# Tuning a minibinder for acetylglutamate semialdehyde dehydrogenase

The target is acetylglutamate semialdehyde dehydrogenase from Bacillaceae.

Target sequence: MQKGFSPNEFVKADILQQYNEEEANYRIITSLSKEEKEEYSVLLGKLKRIHRKNSKSTTKEKGETLEKLVSFLIEKSTVFEIHQNIRTSSNEIDQLIAINAIGRKFKAKGYLDLKDDIILSECKNYHEKVGVTWVGKFASLMTYTESRLGLIFSYHGLAGKGWEDAIGLTKKLYLGRPKDEKLFILDFNKEDFERIEKGHNLLELIKAKTLALQTDTKFEHLITSHPAQ

Starting binder: MSDERYRQIEEILRKLEEMKRAIEEALKYSKSQELKDALDKAKFLIDVYREARDKGVSAKQFKGMKRDFDLFLDLYNQVMRAYEEEMRRRQ

Structure prediction before any mutation:
């Protein structure tokens, strides 16, 4: 046990209370509110319906529906701004996500732990899982834009398990590369959209998926069973 | 830019054009999404390498480009093997 409670005990308690309040505020503004969850659930419900086997939805409708859900989620996380359909000298970026002024404040205070201020994001509307070749193309885009963090959103997720196919490539691009060439490619699928509907926030999932990639573990072991409400 | 680097860029461009043509031929007989994605990446890399040839690149930039090409070559070989297996099953 501690050998004494110095005159500084009051200062320590006050500092801890201020930190706890700031952390709680960060969680509130980065999570969907009750009304936002309701709107999010409508968007997710539509996405689920158009991906049913007997759906007559077109590829364009599937893509637009996914992009709407993802754009809503990113915008309501509060710390981001989205720039869509950005053309670079060499290619087109579906979504470029930048940290806004609020996000920069929380990043400076250590609550928002992102590698870069710019994140590449892609929505893939494939009716099956996203394959390894497209992940390779996404990695090229990240390399030539000097972005180290990229998010892939799809209904069915990336193909493969462990070190195989698309999932395997994401591991190789991080674990199998020199420190200055490591890429974080994080996939988000239907299960992740459902976790967010249940109360997890996007930033919590980004952090857990980043850590899981770094440690080669399952990210589900790194998130709570009972998200904040 | 060094003469050796320039020669390597031109060699890679020739390979990329050959790979692109092979993918285009395969797409006449297959609707594989992996082939479509491979074609898109081949076109992207051709543009990157043409720019590098025309404007020059540093040794560091080229090292990254070469690693990306090597990755694509591995993926291309996987995609083409899958295509060949698909065509074999149809015979």
């Amino acid at each position: 046990m501690q050998k004494g409670f110095s005159p500084n005990e009051f200062v320590k308690a006050d500092i801890l209370q201020q930190y706890n309040e700031e952390e709680a505020n960060y969680r509130i503004i980065t999570s969907l509110s009750k009304e936002e969850k309701e709107e999010y659930s409508v968007l997710l419900g539509k996405l689920k319906r158009i991906h049913r086997k007997n759906s007559k939805s077109t590829t364009k409708e599937k893509g637009e529906t996914l992009e709407k859900l993802v754009s809503f989620l990113i915008e309501k996380s509060t710390v981001f701004e989205i720039h869509q359909n950005i053309r670079t000298s060499s290619n087109e970026i579906d979504q470029l996500i930048a940290i806004n002024a609020i996000g920069r404040k929380f990043k400076a205070k250590g609550y928002l732990d992102l590698k870069d201020d710019i994140i590449l994001s892609e929505c893939k509307n494939y009716h099956e899982k996203v394959g390894v070749t497209w992940v390779g193309k996404f990695a090229s885009l990240m390399t030539y834009t000097e972005s180290r963090l990229g998010l892939i959103f799809s209904y069915h997720g990336l193909a493969g398990k462990g070190w195989e196919d698309a999932i395997g490539l994401t591991k190789k691009l991080y674990l199998g590369r020199p420190k200055d060439e490591k890429l974080f490619i994080l996939d988000f699928n239907k299960e992740d959209f459902e976790r967010i509907e249940k109360g997890h926030n996007l930033l919590e999932l980004i952090k857990a998926k980043t850590l899981a990639l770094q440690t080669d573990t399952k990210f589900e072991h790194l998130i709570t069973s009972h998200p904040a409400q | 830019m060094s003469d050796e680097r320039y020669r390597q860029i031109e060699e890679i461009l020739r390979k990329l054009e050959e790979m692109k043509r092979a993918i285009e031929e395969a797409l006449k007989y297959s609707k594989s999404q992996e082939l479509k994605d491979a074609l898109d990446k081949a076109k992207f890399l051709i543009d990157v390498y043409r720019e590098a040839r025309d404007k020059g690149v540093s040794a560091k930039q080229f090292k990254g480009m070469k690693r990306d090409f090597d990755l694509f070559l591995d993926l291309y070989n996987q995609v083409m093997r899958a295509y060949e297996e698909e065509m074999r099953r149809r015979q």

All structures and binding changes here come from a prediction model's assessment of each variant, not from measurements.

## 1. Q33T

Problem: What happens when Q33T shortens a polar side chain on the binder's helix 2?

Solution: Predicted affinity decreases. In the parent, the best design so far, Gln33 rests against the target's Tyr126 and hydrogen bonds to it. The mutant cannot be placed reliably on the target, but threonine may be too short to reach that tyrosine. Gln33 stays.

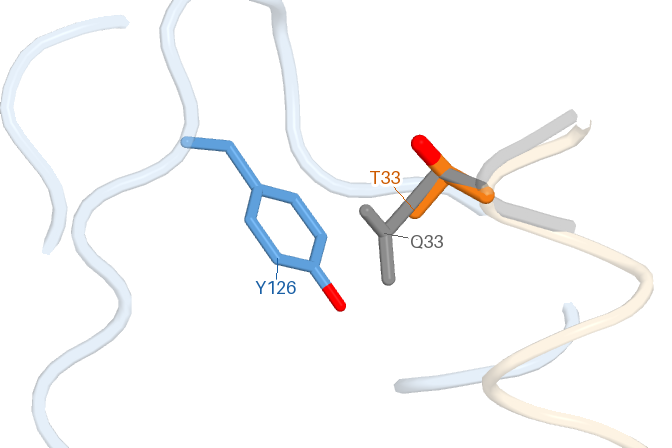
Q33T beside target Tyr126, with the old side chain in gray, the new one in orange and the target's residues in blue. The close-ups each come from a single predicted structure, whose polar contacts are dashed; only those that persist from model to model count as bonds in the text.

## 2. D40T

Problem: How does D40T, which trades an acid for a small hydroxyl side chain on helix 2, affect the binder?

Solution: It ranks far worse and is dropped. The parent's Asp40 lies against the target's Lys137, where a negative charge is a natural match. The mutant's bound structure is uncertain, so losing that attraction is only a plausible cause.

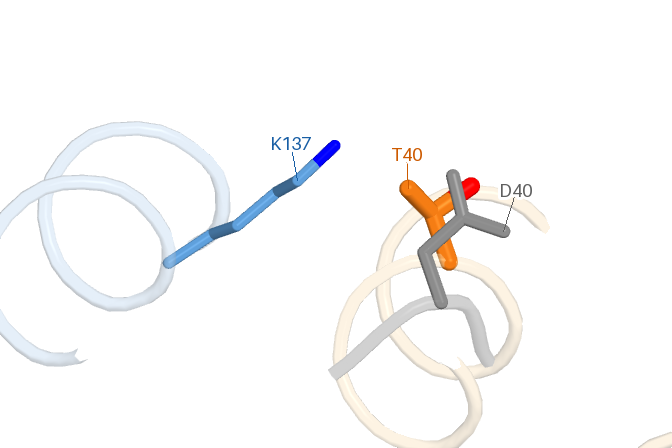
D40T with target Lys137.

## 3. F44H

Problem: What does a smaller, more polar ring do on the binder's helix 2, as in F44H?

Solution: This mutant is expected to be a much weaker binder. Phe44, which is retained, contacts the target's Ser90, Asn91, Ser140 and Tyr144, bridging a loop and a helix. No dependable complex emerges with histidine, which probably covers that patch less well.

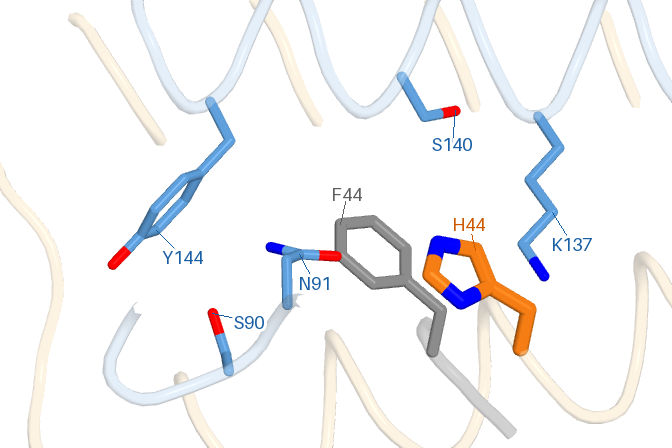
F44H among target Ser90, Asn91, Lys137, Ser140 and Tyr144.

## 4. D40Q

Problem: How does the binder fare with D40Q, a longer, neutral amide on helix 2?

Solution: It ranks worse than the parent, so Asp40 remains. Glutamine's contacts are uncertain, but like threonine it offers no negative charge to the target's Lys137. Its penalty may be milder because it suits a helix better than threonine, which branches close to the backbone.

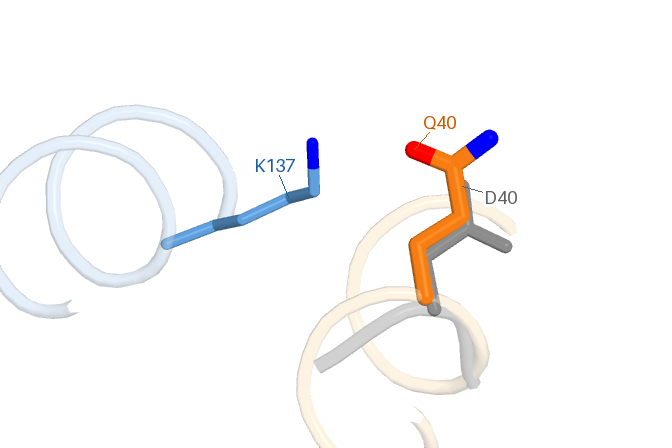
D40Q next to target Lys137.

## 5. D68M

Problem: What follows when D68M puts a flexible, nonpolar side chain on the binder's helix 3?

Solution: Predicted affinity decreases sharply, and the parent stands. Its Asp68 sits against the target's Ser140 and Tyr144 and hydrogen bonds to both. Methionine may be too long or too greasy for this spot among hydroxyl groups, although the model gives no trustworthy placement to check.

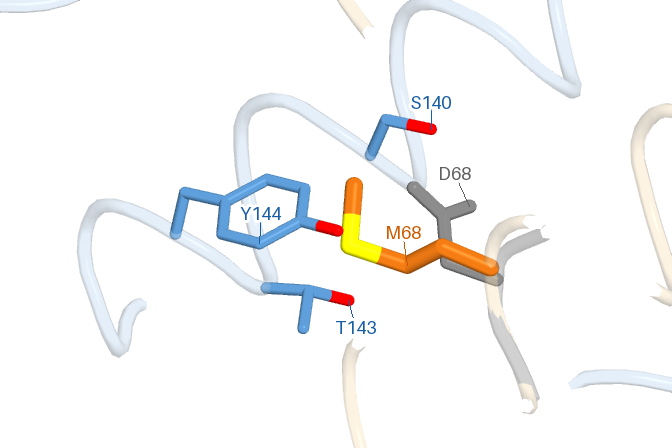
D68M overlaid on the parent's pose, with target Ser140, Thr143 and Tyr144.

## 6. F44A

Problem: What is the effect of F44A, which trims a ring on the binder's helix 2 to a methyl group?

Solution: The mutant ranks far worse and is set aside. Alanine favors helices, but it can hardly span the gap from target Ser90 and Asn91 to Ser140 and Tyr144 as phenylalanine does. Lost packing is the likely explanation, though the mutant's docking is unresolved.

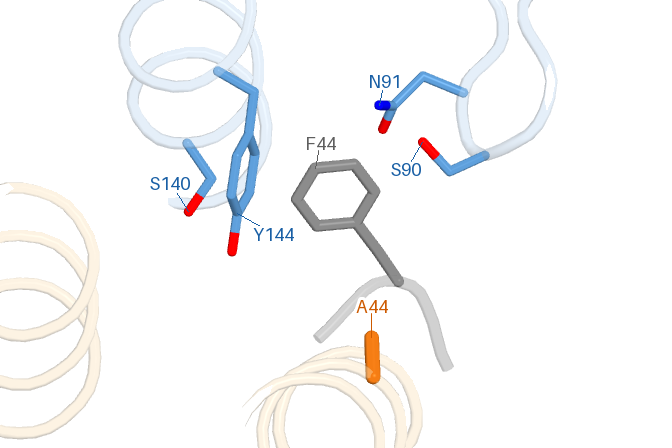
F44A with target Ser90, Asn91, Ser140 and Tyr144.

## 7. R67K

Problem: Does it matter which positive residue the binder carries on helix 3, as tested by R67K?

Solution: Predicted affinity is essentially unchanged. Arg67 touches the target's Glu181 and forms a salt bridge with it, and Lys67 does the same. The charge seems to matter more than the group that carries it. With no clear gain, the parent keeps arginine.

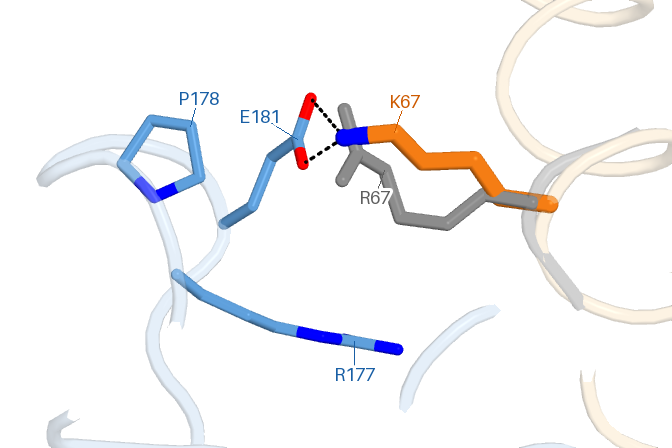
R67K near target Arg177, Pro178 and Glu181.

## 8. L71D

Problem: How does the binder respond when L71D replaces a hydrophobic residue on helix 3 with an acid?

Solution: A weaker binder is expected, so Leu71 stays. In the parent it makes a nonpolar contact with the target's Leu169. Aspartate is shorter and costly to strip of water, which probably makes it a poor partner for leucine. Where it would actually sit is unclear.

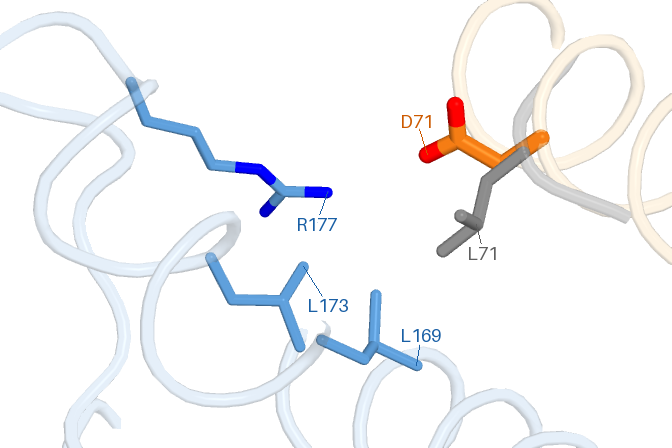
L71D with target Leu169, Leu173 and Arg177.

## 9. F44Y

Problem: What comes of adding a hydroxyl to the binder's helix 2 ring with F44Y?

Solution: The mutant ranks worse, though by less than the histidine and alanine versions. Tyrosine preserves the ring that meets target Ser140 and Tyr144 in the parent, perhaps limiting the damage, while its hydroxyl may crowd the site. The predicted complex is too uncertain to confirm this. Phe44 is kept.

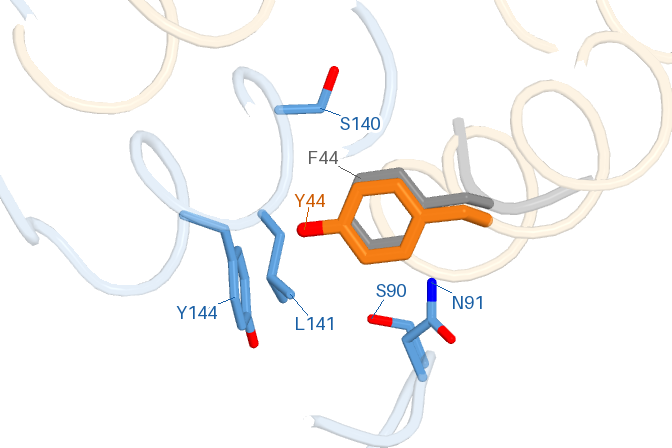
F44Y among target Ser90, Asn91, Ser140, Leu141 and Tyr144.

## 10. F44I

Problem: How does F44I, a branched hydrocarbon at the same binder position, compare with the ring?

Solution: Predicted affinity decreases steeply, leaving the parent in place. No reliable binding arrangement appears, but hydrophobicity alone seems insufficient. Taken together, the substitutions suggest that the target patch between Asn91 and Tyr144 prefers a broad, flat, nonpolar side chain.

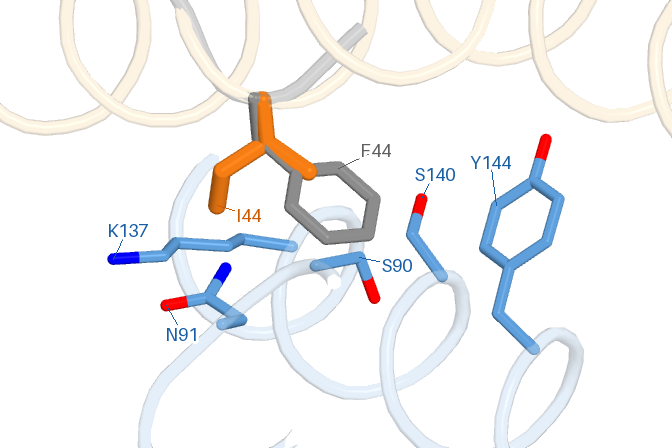
F44I overlaid on the parent's pose, with target Ser90, Asn91, Lys137, Ser140 and Tyr144.

## 11. D68K

Problem: What happens when D68K reverses a charge on the binder's helix 3?

Solution: This mutant ranks far worse and is discarded. Its contacts cannot be read with confidence. Lysine and methionine are both longer than aspartate and both lack its negative charge, so either difference could explain the poor fit beside target Ser140 and Tyr144.

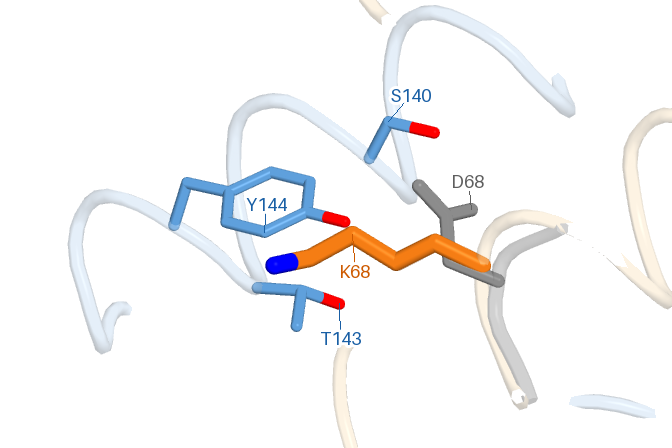
D68K overlaid on the parent's pose, with target Ser140, Thr143 and Tyr144.

## 12. K41Q

Problem: What does K41Q do by exchanging a positive charge for an amide on the binder's helix 2?

Solution: Predicted affinity increases, and this mutant becomes the parent. Like lysine, Gln41 hydrogen bonds to the target's Gly136 backbone and Ser140 and leans on Lys137, though it no longer packs against Gly136. Removing a positive charge beside target Lys137 plausibly relieves repulsion.

Elsewhere, binder Arg67 gains contact with target Arg177, and binder Met65 leaves target Tyr144. Binder Asp68 now touches target Thr143 but loses its hydrogen bonds to Ser140 and Tyr144, which suggests those bonds are dispensable.

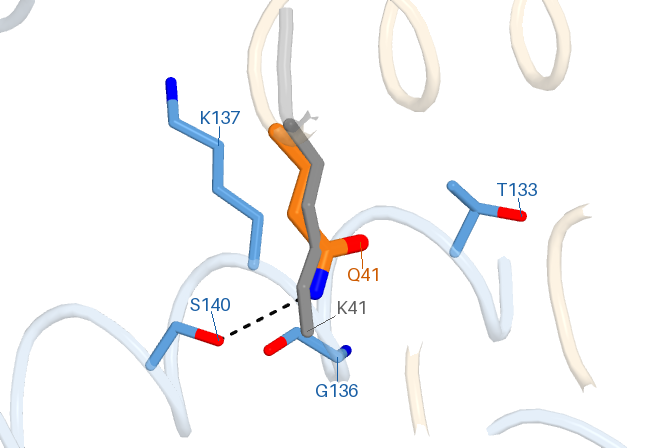
K41Q with target Thr133, Gly136, Lys137 and Ser140.

## 13. D47P

Problem: How does D47P, a proline within helix 2, affect the binder?

Solution: It is expected to be a stronger binder and becomes the parent, with Gln41 carried along. Asp47 lies against the target's loop residues Ser89 and Ser90, whereas Pro47 only grazes Ser90, so the local contacts do not explain the gain.

Proline often bends a helix and may shift its neighbors here. Binder Leu45 and Met65 come into contact with target Tyr144, while binder Asp68 regains its hydrogen bond to target Ser140 and loses touch with Thr143.

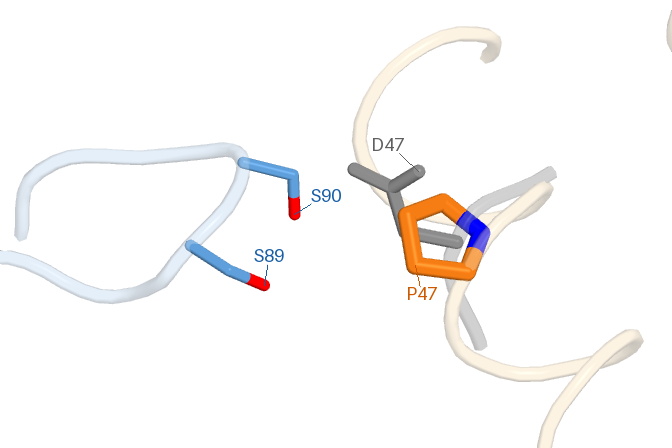
D47P beside target Ser89 and Ser90.

## 14. L75R

Problem: What is the result of L75R, which puts a long, charged side chain on the binder's helix 3?

Solution: It ranks far worse than the parent, and Leu75 is retained. That leucine meets the target's Val132, pairing hydrocarbon with hydrocarbon. Arginine probably brings too much charge and length to this nonpolar spot, although the mutant's position on the target is uncertain.

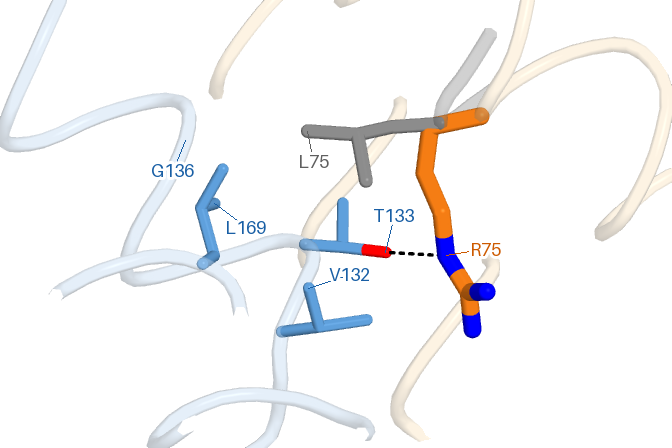
L75R with target Val132, Thr133, Gly136 and Leu169.

## 15. D37F

Problem: How does the binder fare when D37F swaps a small acid on helix 2 for an aromatic ring?

Solution: Predicted affinity decreases greatly, so the mutation is dropped. Asp37 hydrogen bonds to the target's Tyr126 and nestles against Thr133 and Trp134. Despite those aromatic neighbors, phenylalanine yields no convincing complex. Its side chain cannot make the hydrogen bond and may be too bulky.

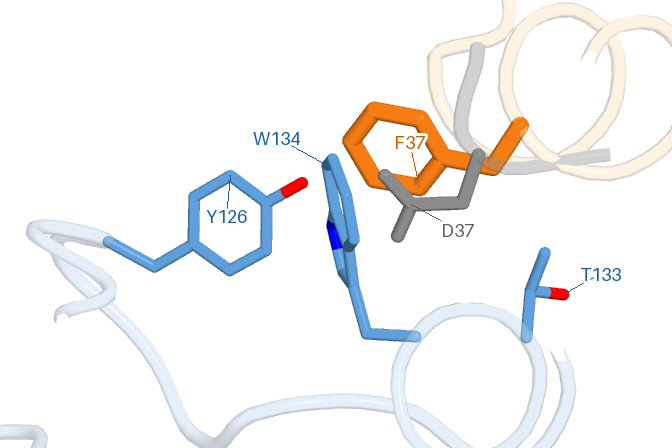
D37F among target Tyr126, Thr133 and Trp134.

## 16. D37Y

Problem: What about D37Y, which gives the same binder position a ring with a hydroxyl?

Solution: A much weaker binder is again expected, and Asp37 stays. Tyrosine can hydrogen bond, but its hydroxyl lies much farther from the backbone than aspartate's oxygens. Although neither aromatic mutant docks reliably, both results suggest that the space by target Tyr126 and Trp134 suits a compact acid.

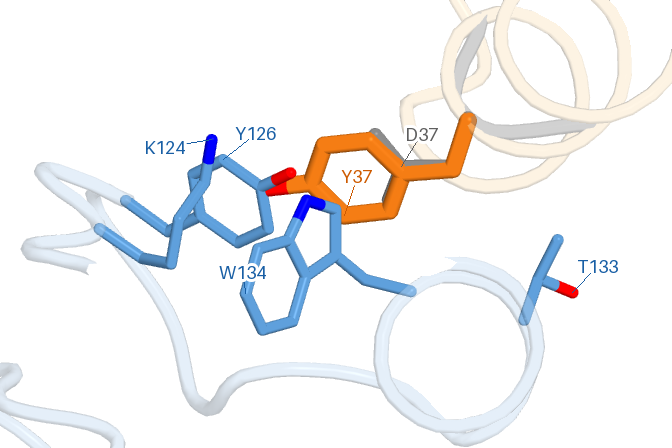
D37Y overlaid on the parent's pose, with target Lys124, Tyr126, Thr133 and Trp134.

## 17. Q41Y

Problem: What happens when Q41Y replaces an amide on the binder's helix 2 with a phenol ring?

Solution: Predicted affinity increases sharply, and the mutation is kept. Tyr41 preserves the hydrogen bonds to the target's Gly136 backbone and Ser140, and extends the packing from Lys137 to Gly136 and Ser140. It likely benefits from covering more of the target helix while staying neutral.

Binder Asp37 also settles against target Tyr126, and binder Glu51 gains a hydrogen bond to target Tyr144. The gain comes even though binder Leu45 and Met65 leave that tyrosine and binder Asp68 loses its bond to target Ser140.

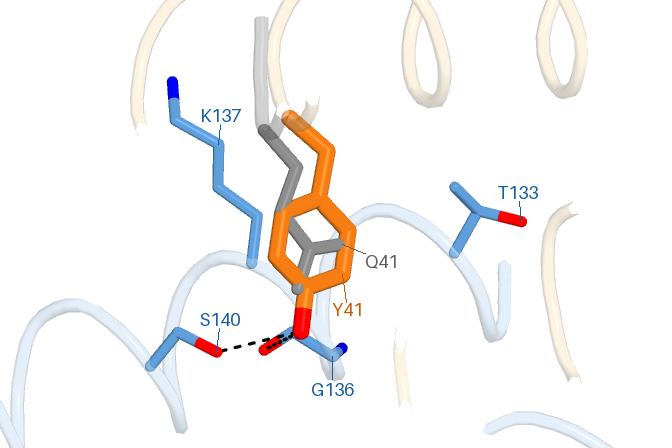
Q41Y with target Thr133, Gly136, Lys137 and Ser140.

## What the target wants from a binder

The best design overall is mutant 17. It carries K41Y and D47P relative to the starting binder, ranks far better than it, and has a confidently predicted interface.

Final binder: MSDERYRQIEEILRKLEEMKRAIEEALKYSKSQELKDALDYAKFLIPVYREARDKGVSAKQFKGMKRDFDLFLDLYNQVMRAYEEEMRRRQ

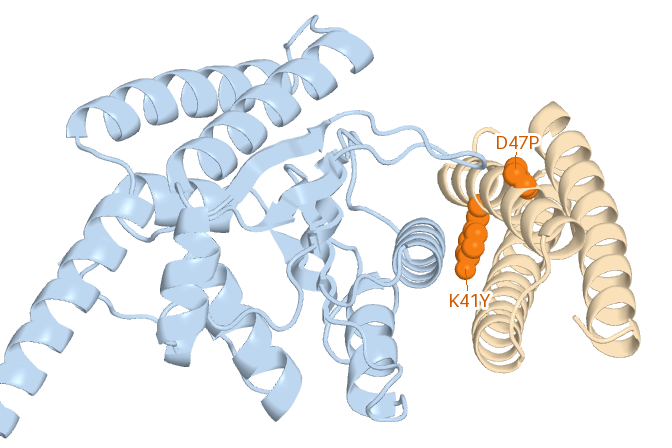
The whole final complex, with the target in pale blue, the binder in pale orange and the side chains changed by K41Y and D47P as orange spheres.

The predictions favor an interface led by the binder's helix 2. Position 41 does best with a neutral side chain that both packs and hydrogen bonds near target Gly136 and Ser140, with tyrosine ahead of glutamine and lysine. Position 44 favors phenylalanine over every replacement tried. Proline beats aspartate at 47, possibly through a backbone effect specific to this scaffold.

Polar binder residues flank this center. Gln33 and Asp37 hydrogen bond to target Tyr126, Glu34 to target Thr133, and Glu51 to target Ser89, Ser90 and Tyr144. Those glutamates are untested, as is binder Val48, which rests on target Tyr144.

On helix 3, the predictions favor nonpolar Leu75 against target Val132 and a short aspartate at 68, and accept either arginine or lysine at 67 opposite target Glu181. Binder Asp40 and Leu71 are not among the final contacts, but replacing them in the starting design lowers predicted affinity. The changes to avoid most, by these predictions, are bulky rings at 37, threonine at 40, loss of the six-membered ring at 44, long side chains at 68 and arginine at 75.